# Fitting an antibody to a cyanobacterial protein surface

A surface of short polar side chains and exposed backbone gives an antibody little hydrophobic area to bury, and each polar group that loses its water needs a well-placed partner. This site, on a tyrosine specific protein phosphatases domain-containing protein from Cyanophyceae, posed that problem across two helical stretches and their adjoining loops.

Target sequence: MERLKITLTTADYHQCLALCLKGKGHSSTISRAQVLLALHDGVDISEVMRVLRVKRTRLWRLRKQYLQSGLNDALADRRRRS

Starting antibody Fv: VH: QVQLQESGPGLVKPSETLSLTCTVSGFSVRNDVLHWVRQAPGKGLEWLGVILPAGITSYNTPFTSRLTISVDTSKNQFSLKLSSVTAADTAVYYCARQGSGYGFHWGQGTLVTVSS VL: EIVLTQSPDFQSVTPKEKVTITCRASQSVDNVLHWYQQKPDQSPKLLIYHASILQSGIPSRFSGSGSGTDFTLTINSLEAEDAATYYCQQEKSDITTFGQGTKLEIK

Predicted starting complex, target first:
């Protein structure tokens, strides 16, 4: 359960970093990039949830989207989820 | 259907610049991660470099002074320029895309021979 | 610079046998390791990504396993069309690298 860590490809890492540093994209896209970077860095899950204001189910869903469908799908705001 | 196709001269003289173009269909060069890889005859695969969305490039260490990768979004193309070539640069050159699901999806490749 | 070393370099194999190819990384690549098949005069084709996930359209006789530094590509019940050279690739470091290749021939 504490092993939600992912490893982004180097290209995906730099794309997520650029999104976060620019600060000009949609807030949901930037939030997703921040989560992916935190999971890549091995940040403790409770800290990710607290700092980024995200629920555990969103972390699992985003991780699954990334691993199965890649960065662009994981960053896409195709529909709202609550 | 995603397709990548390399084009350019098959013969380049030593000390000149090797210039190749990859024409892409089925996706926009603006949105994906794009690579160049080469393979000398009878040898393994050698990664040359990548260009990311927003134009950020990264090159393999031996090529940092000779390699330029660029995009032309209006033509949906990206290109490679390798300066000061020698016979050691003779290879099949591939363009490739990092698609959904990861790993590379490759063009057909084009042989470039460096010879006097 | 992460060096990937494949084993064996070459193997002559009989159809319907199980074939195992290994890839060892000089340092951890976590699970960011991919496998490609390349037939003569063709471009490489992605088989497995993230160590173990089968690419769409690839036969289920192909599978991958491992994490960290030690990885395996397995072909269960080899078919004649599987004669090719196989490469592993890591995408963890800023410099992407490939293994030297493993050539499979049919006996």
């Amino acid at each position: 359960m504490e092993r939600l860590k992912i490893t982004l490809t180097t290209a995906d890492y730099h794309q997520c970093l650029a999104l976060c540093l620019k600060g000009k994209g949609h807030s949901s896209t930037i939030s997703r990039a921040q989560v992916l970077l935190a999971l890549h860095d091995g940040v403790d899950i409770s800290e990710v949830m607290r700092v980024l204001r995200v629920k555990r189910t969103r972390l699992w869903r985003l991780r699954k989207q990334y691993l199965q469908s890649g960065l662009n799908d994981a960053l896409a705001d195709r529909r709202r989820r609550s | 259907q995603v397709q990548l196709q390399e084009s350019g001269p098959g013969l380049v003289k030593p000390s000149e610049t090797l210039s190749l173009t990859c024409t892409v269909s089925g996706f926009s060069v603006r949105n994906d991660v794009l690579h160049w890889v080469r393979q000398a005859p009878g040898k393994g695969l050698e990664w040359l470099g990548v260009i990311l969305p927003a134009g950020i490039t990264s090159y393999n260490t031996p090529f940092t002074s000779r390699l330029t990768i660029s995009v032309d979004t209006s033509k949906n193309q990206f290109s490679l320029k390798l300066s000061s070539v020698t016979a050691a640069d003779t290879a099949v050159y591939y363009c490739a895309r990092q698609g959904s699901g990861y790993g590379f999806h490759w063009g057909q490749g084009t042989l470039v021979t460096v010879s006097s | 610079e992460i060096v990937l070393t494949q084993s064996p370099d070459f193997q002559s194999v009989t159809p319907k046998e199980k074939v195992t190819i290994t890839c060892r990384a000089s340092q951890s690549v976590d699970n960011v390791l991919h496998w490609y098949q390349q037939k003569p005069d063709q471009s490489p084709k992605l088989l497995i990504y993230h160590a173990s996930i089968l690419q769409s359209g690839i036969p289920s006789r192909f599978s991958g396993s491992g994490s960290g530094t030690d990885f395996t590509l397995t072909i269960n019940s080899l078919e004649a069309e599987d004669a090719a050279t196989y490469y592993c690739q890591q995408e963890k470091s800023d410099i992407t690298t490939f293994g030297q290749g493993t050539k499979l021939e049919i006996k």

All structures and binding outcomes here were predicted, and none was measured. Numbering is sequential along each chain. Antibody residues are marked heavy or light, and unmarked residues belong to the target. Each variant was built from and compared with the reference, the best design up to that point.

## The contacts at H14, Q15 and Y66

The first variant was heavy S58Y/Y102N. Heavy S58, in CDR-H2, had no steady partner, while heavy Y102, in CDR-H3, lay against Y66, L67 and G70 and hydrogen-bonded to the backbone of Y66 and G70. The variant far outperformed the start in silico and became the reference. Heavy Y58 packed against H14 and hydrogen-bonded to it, while heavy N102 kept only the Y66 contacts. Tyrosine probably spanned a gap that serine could not, although either mutation may have contributed.

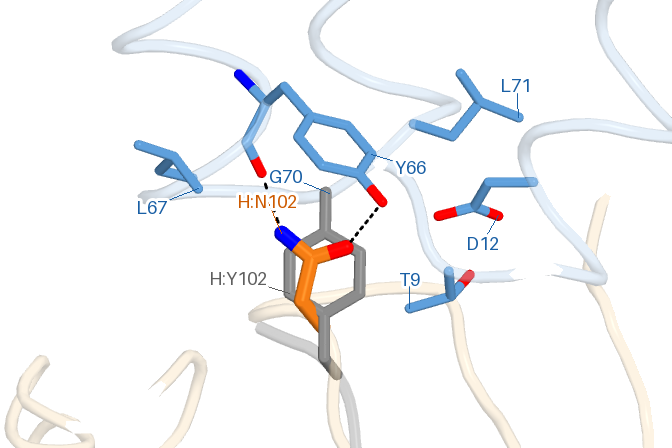
Heavy Y102N near target Y66, L67 and G70, with the old side chain gray, the new one orange and target residues blue. Each close-up shows one of several predicted models, with close polar atoms joined by dashes; the text follows the consensus of the predictions, so the two can differ.

Heavy P53N/Y58H changed a proline resting on Q15 and the tyrosine bonded to H14. The calculation had no real preference, so the reference stayed. Heavy N53 added hydrogen bonds to Q15, heavy H58 touched H14 without bonding, and heavy V33 left A11. Gains and losses may have cancelled.

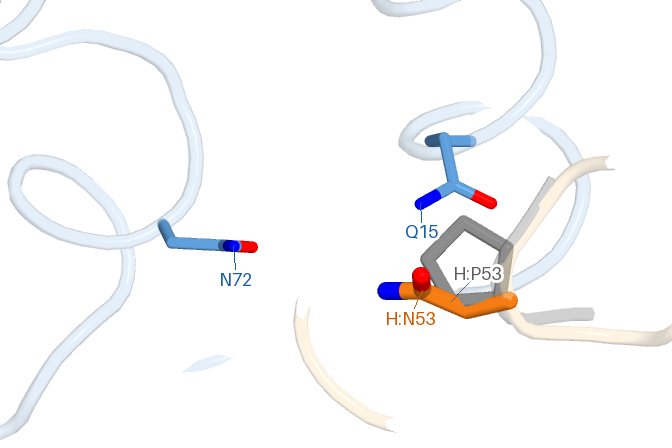
Heavy P53N beside target Q15 and N72.

Heavy N102L/light E91T replaced the asparagine at Y66 and a CDR-L3 glutamate that lay against T9 and bonded to T10, backbone to backbone. This variant was strongly disfavored by the calculation. The antibody adopted another pose, with heavy L102 against K22 and light T91 just grazing it. Leucine's side chain cannot hydrogen-bond, which may have helped unseat the original arrangement.

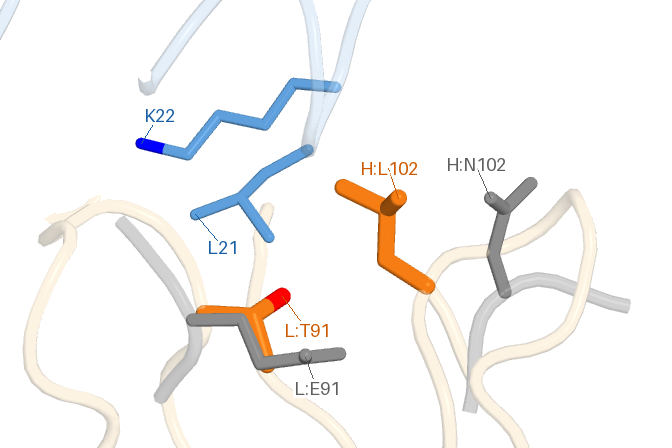
Heavy N102L/light E91T near target L21 and K22, with the old binder laid onto the new pose.

Heavy N102D/light N31V altered the same Y66 contact and a CDR-L1 residue that brushed T7. It was far inferior by the score. Light V31 had no lasting contact, and heavy D102 sat close to D12. Aspartate matches asparagine in size but lacks its hydrogen-bond donor, and the two negative charges probably repelled each other.

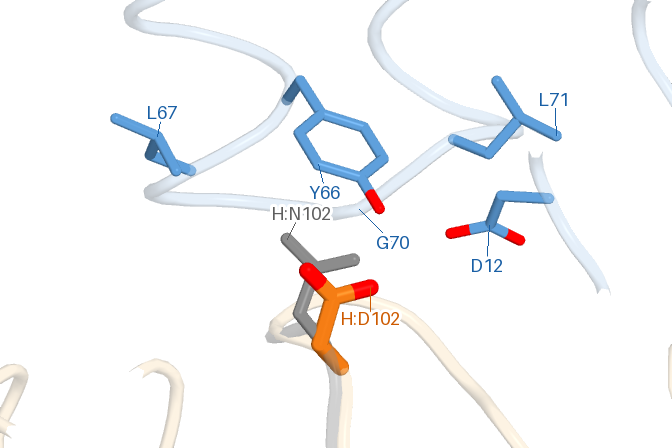
Heavy N102D near target D12, Y66 and L67.

## The surfaces around L67 and A11

In light Y49L/S93A, the original framework tyrosine had packed against L67 and bonded to the backbone of L67 and Q68, while the serine had scarcely reached T10. The variant underperformed by a wide margin in silico. It could not be placed reliably on the target, so its contacts were unknown. Loss of the better-connected tyrosine was the likelier cause.

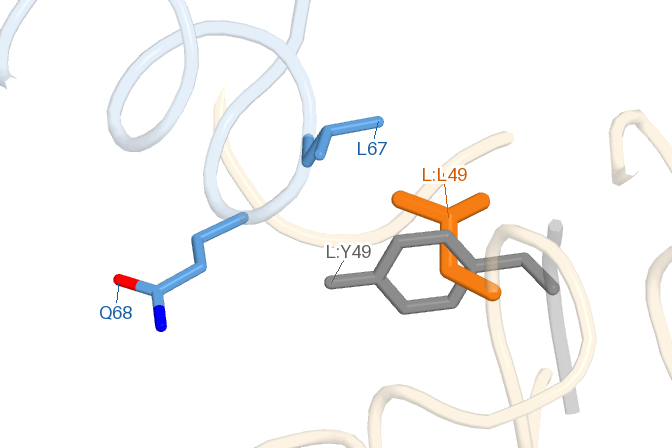
Light Y49L with target L67 and Q68.

Heavy L52I/G101S changed a leucine lying against A11 and H14 and a glycine skimming G70. The result was about level by the score and was not carried forward. Heavy I52 kept both contacts, and heavy S101 found no steady partner. An aliphatic side chain of equal volume apparently served as well as leucine.

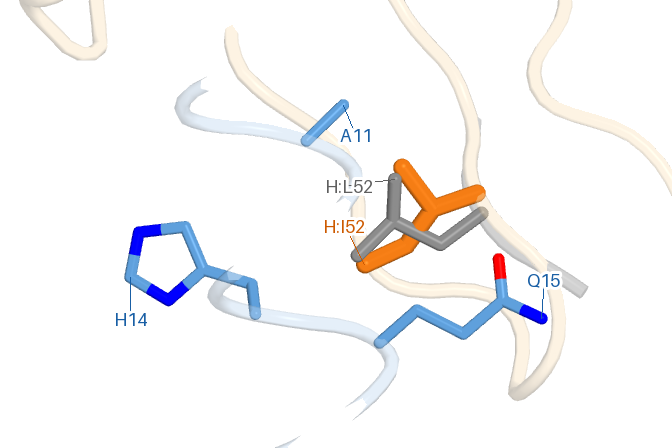
Heavy L52I beside target A11, H14 and Q15.

Light V32Y/Y49I replaced a valine seated on T7 and T9 along with the tyrosine bonded to L67 and Q68. The calculation strongly disfavored it and gave no dependable pose. A large ring may have crowded the threonines, and isoleucine could not supply the hydroxyl of light Y49, but the two effects were not separated.

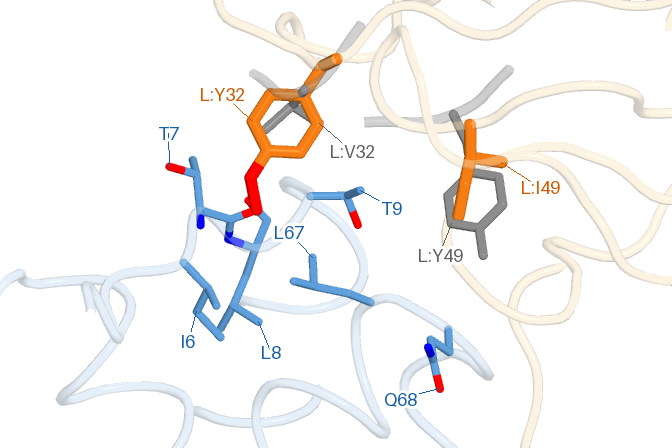
Light V32Y/Y49I with target T7, T9, L67 and Q68.

## N72 and the threonines from T7 to T10

Heavy N31D/light N31D exchanged two amides for acids. The heavy asparagine had made a backbone hydrogen bond with N72, and the light one had grazed T7. This variant was superior by the score and became the reference. The aspartates only brushed N72 and T7, respectively, so direct contacts did not explain the gain. Longer-range attraction to a target rich in arginine and lysine was one possibility.

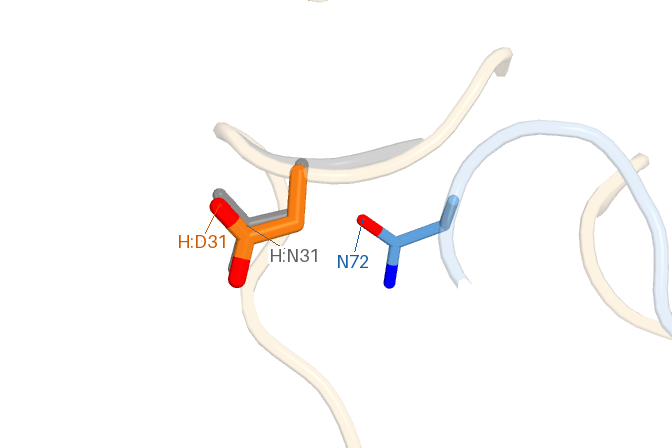
Heavy N31D beside target N72.

Light D30Q/I53Y altered an aspartate that packed and hydrogen-bonded with T7 and an isoleucine resting on L67. It underperformed the new reference in silico. Both replacements kept the packing, but the hydrogen bond to T7 disappeared. Losing that bond or the negative charge may have cost more than the larger ring returned.

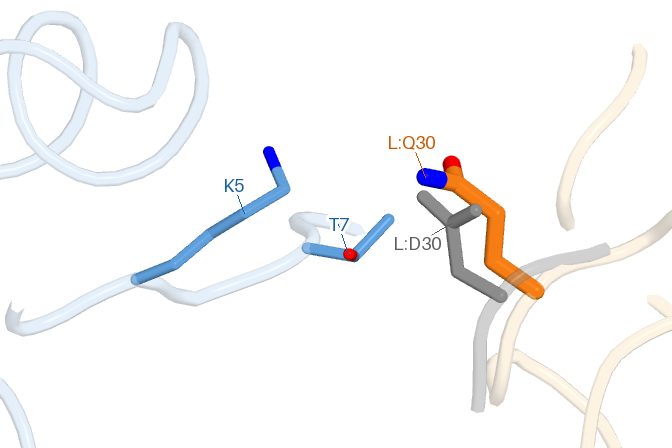
Light D30Q near target K5 and T7.

Light E91L/K92T changed the glutamate at T9 and T10 and its neighbor, which lay along T7. By the score it was far inferior, and no trustworthy pose emerged. Leucine could in principle make the same backbone bond, so the mutations may have disturbed the loop's shape or its packing against the threonines.

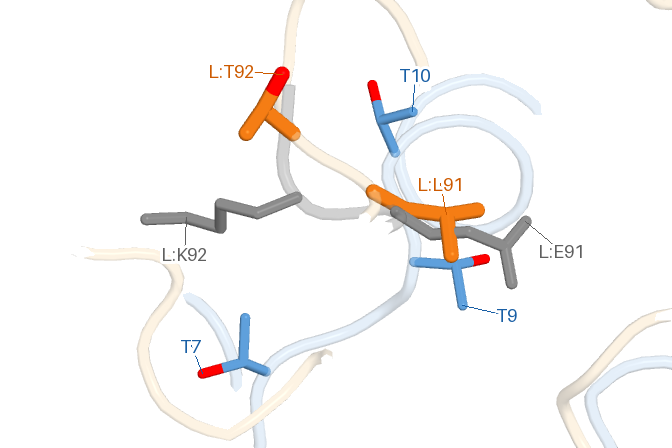
Light E91L/K92T near target T7, T9 and T10, with the variant laid onto the earlier design's pose.

## CDR-H2 along the A11 to Q15 helix

In heavy D31T/Y58F, the outgoing residues were the aspartate brushing N72 and the tyrosine bonded to H14. The variant roughly matched the reference in silico and did not replace it. Heavy T31 made a backbone bond with N72, heavy F58 kept only the packing on H14, and heavy A54 lost its backbone bond with Q15. As with histidine earlier, a ring at heavy position 58 seemed to matter more than its hydrogen bond.

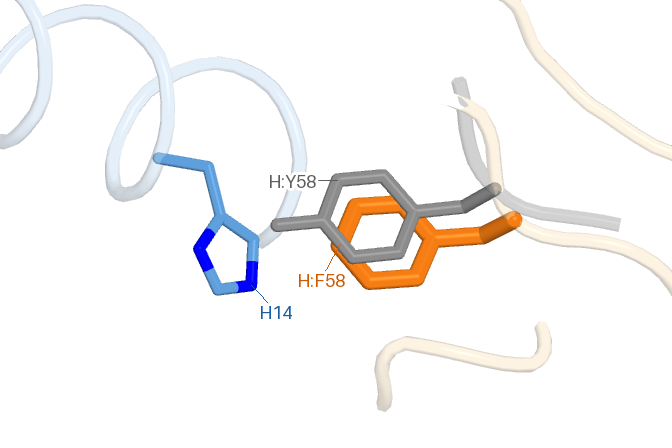
Heavy Y58F beside target H14.

Heavy L52Y/N102S replaced the leucine, now touching A11, H14 and Q15, and the asparagine at Y66. It was heavily disfavored by the calculation. Heavy Y52 still met A11 and H14, but heavy S102 had no stable contact, heavy P53 and heavy A54 lost their hold on Q15, and heavy Y58 lost its bond to H14. The bulky ring probably displaced CDR-H2, compounding the loss at Y66.

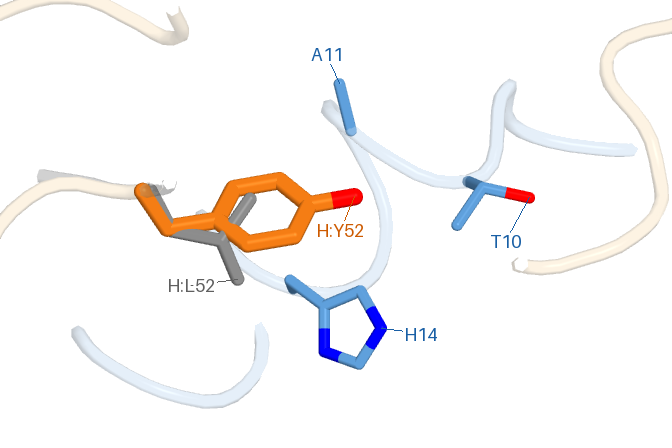
Heavy L52Y near target T10, A11 and H14, with the old binder laid onto the new pose.

Heavy L52F/light D31N changed the same helix-facing leucine and restored asparagine beside T7. This pair greatly underperformed in silico. Heavy F52 touched only H14, and light N31 grazed T7 and L67. The same three neighboring CDR-H2 interactions vanished, and new contacts elsewhere with A11, Y66 and L71 did not compensate. The repeated pattern suggested that an aromatic ring fitted poorly at heavy position 52.

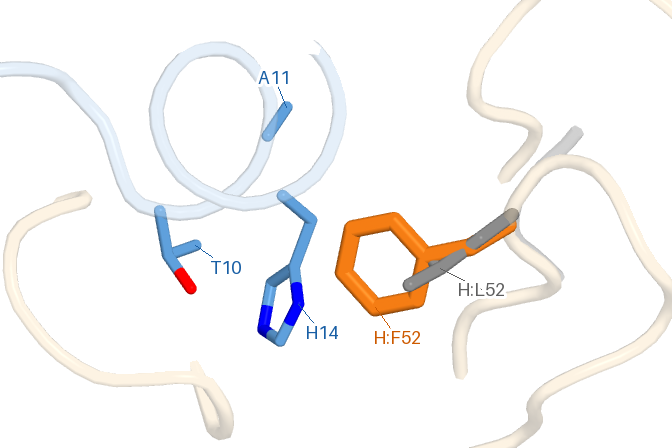
Heavy L52F near target T10, A11 and H14, with the old binder laid onto the new pose.

Heavy A54F/light E91R altered the alanine with a backbone bond to Q15 and the glutamate at T9 and T10. The calculation disfavored it by a large margin. In a different pose, heavy F54 lay against a mostly hydrophobic target patch of A38, V43, E47, V48, V51 and L52, while light R91 bonded to the backbone of L21 and K22. Added bulk and reversed charge may both have suited the original site poorly.

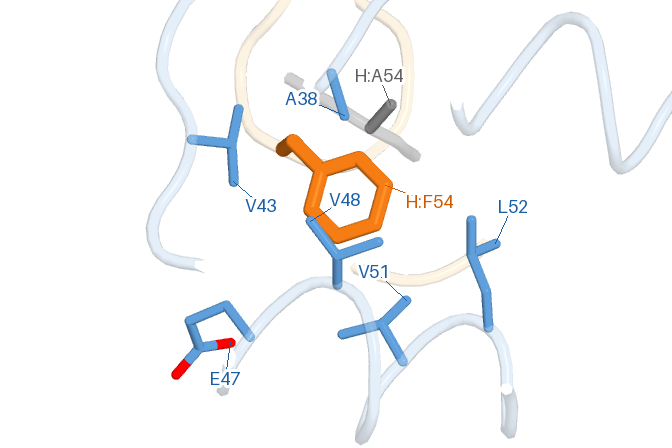
Heavy A54F near target A38, V43, V48 and V51, with the old binder laid onto the new pose.

## CDR-H3 and the stretch from Y66 to N72

Heavy P53L/N102S replaced the proline on Q15 and the asparagine bonded to Y66. It was inferior by the score. Heavy L53 kept the Q15 packing and added a backbone bond, and light H50 reached Y66. However, heavy S102 only skimmed T9, heavy V33 left A11, and heavy A54 lost its Q15 bond. Serine was probably too short to reach the Y66 backbone.

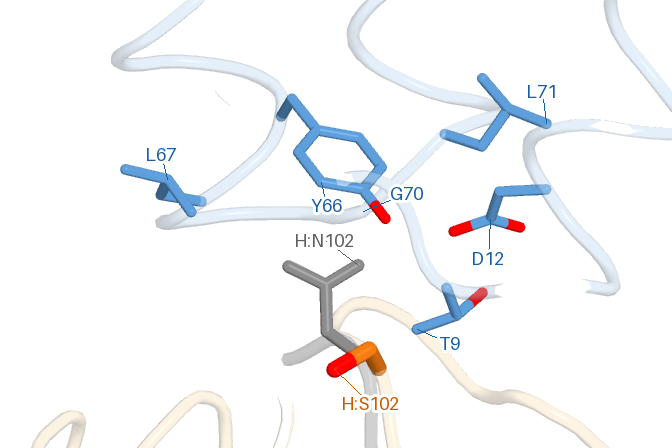
Heavy N102S near target T9, D12 and Y66.

Heavy G101E/light Y49F changed a glycine in faint contact with Q68, S69 and G70 and the tyrosine bonded to the L67 backbone. The variant was disfavored by the calculation. Heavy E101 merely brushed S69, and light F49 lay against L67 without bonding. Heavy G99 and heavy N102 gained bonds to the backbone of N72 and L67, respectively, while heavy A54 and heavy Q98 lost theirs to Q15 and T9. The missing hydroxyl was a plausible cause, as was reduced flexibility in CDR-H3.

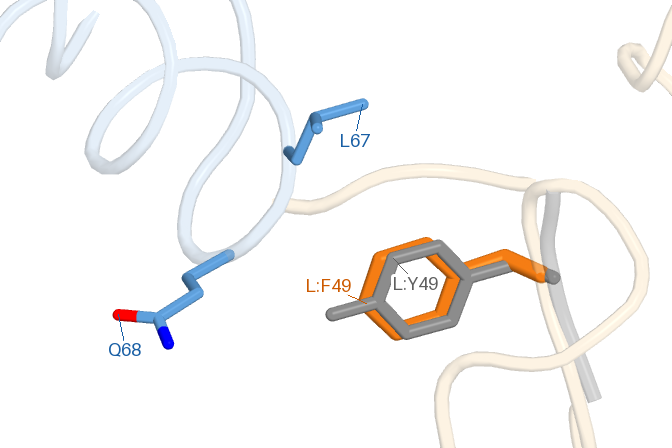
Light Y49F beside target L67 and Q68.

Heavy G99T/N102T replaced a glycine grazing S69 and G70 and the asparagine at Y66. It underperformed the reference in silico. Neither threonine held a steady contact, and heavy A54 lost its Q15 bond. Short, branched side chains may have constrained the loop without matching asparagine's reach.

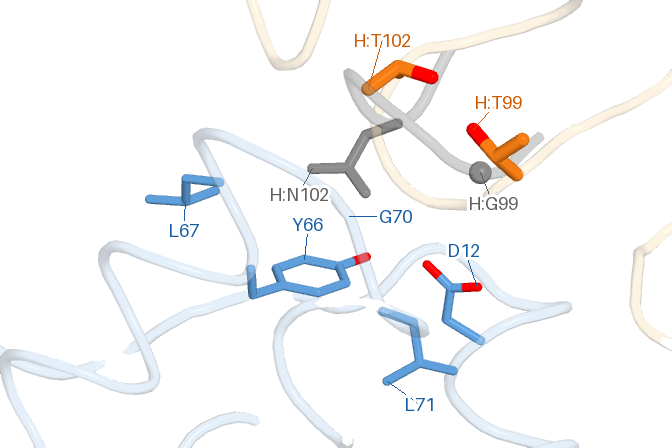
Heavy G99T/N102T near target D12, Y66 and G70.

## The whole interface

The best design combined heavy N31D/S58Y/Y102N with light N31D. It far outperformed the start in silico, and its interface was predicted with moderate confidence.

Final antibody Fv: VH: QVQLQESGPGLVKPSETLSLTCTVSGFSVRDDVLHWVRQAPGKGLEWLGVILPAGITYYNTPFTSRLTISVDTSKNQFSLKLSSVTAADTAVYYCARQGSGNGFHWGQGTLVTVSS VL: EIVLTQSPDFQSVTPKEKVTITCRASQSVDDVLHWYQQKPDQSPKLLIYHASILQSGIPSRFSGSGSGTDFTLTINSLEAEDAATYYCQQEKSDITTFGQGTKLEIK

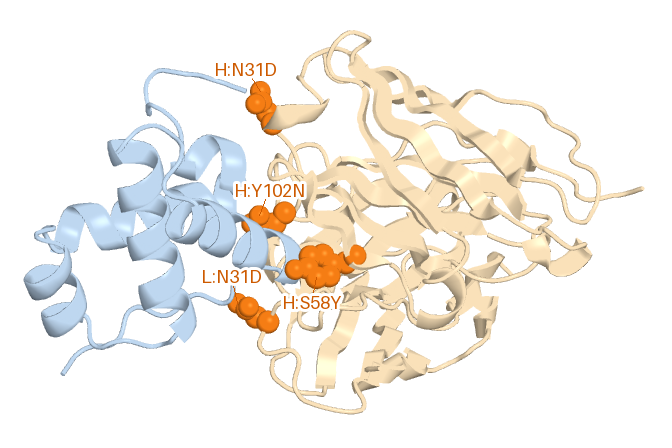
The final complex, with the target pale blue, the binder pale orange and side chains that differ from the start as orange spheres.

Because mutations came in pairs, preferences at single positions remained inferences. Along the A11 to Q15 helix, the predictions favored leucine or isoleucine at heavy 52 and a ring at heavy 58, supported by compact heavy V33 and heavy A54. At the Y66 and L67 backbone, they favored hydrogen-bond donors of sufficient reach, namely heavy N102 and light Y49. The threonines from T7 to T10 were best served by heavy Q98 and the light residues D30, V32, E91, K92 and D94. Aspartates at position 31 of both chains were favored as a pair.

The predictions argued against aromatic bulk at heavy 52, and less clearly at heavy 54 and light 32. They also disfavored every variant that replaced light E91, removed the hydroxyl of light Y49, or put an acidic, aliphatic or shorter side chain at heavy 102. Overall, they favored close-fitting side chains of moderate size, a ring beside H14, and polar partners for the target's exposed backbone.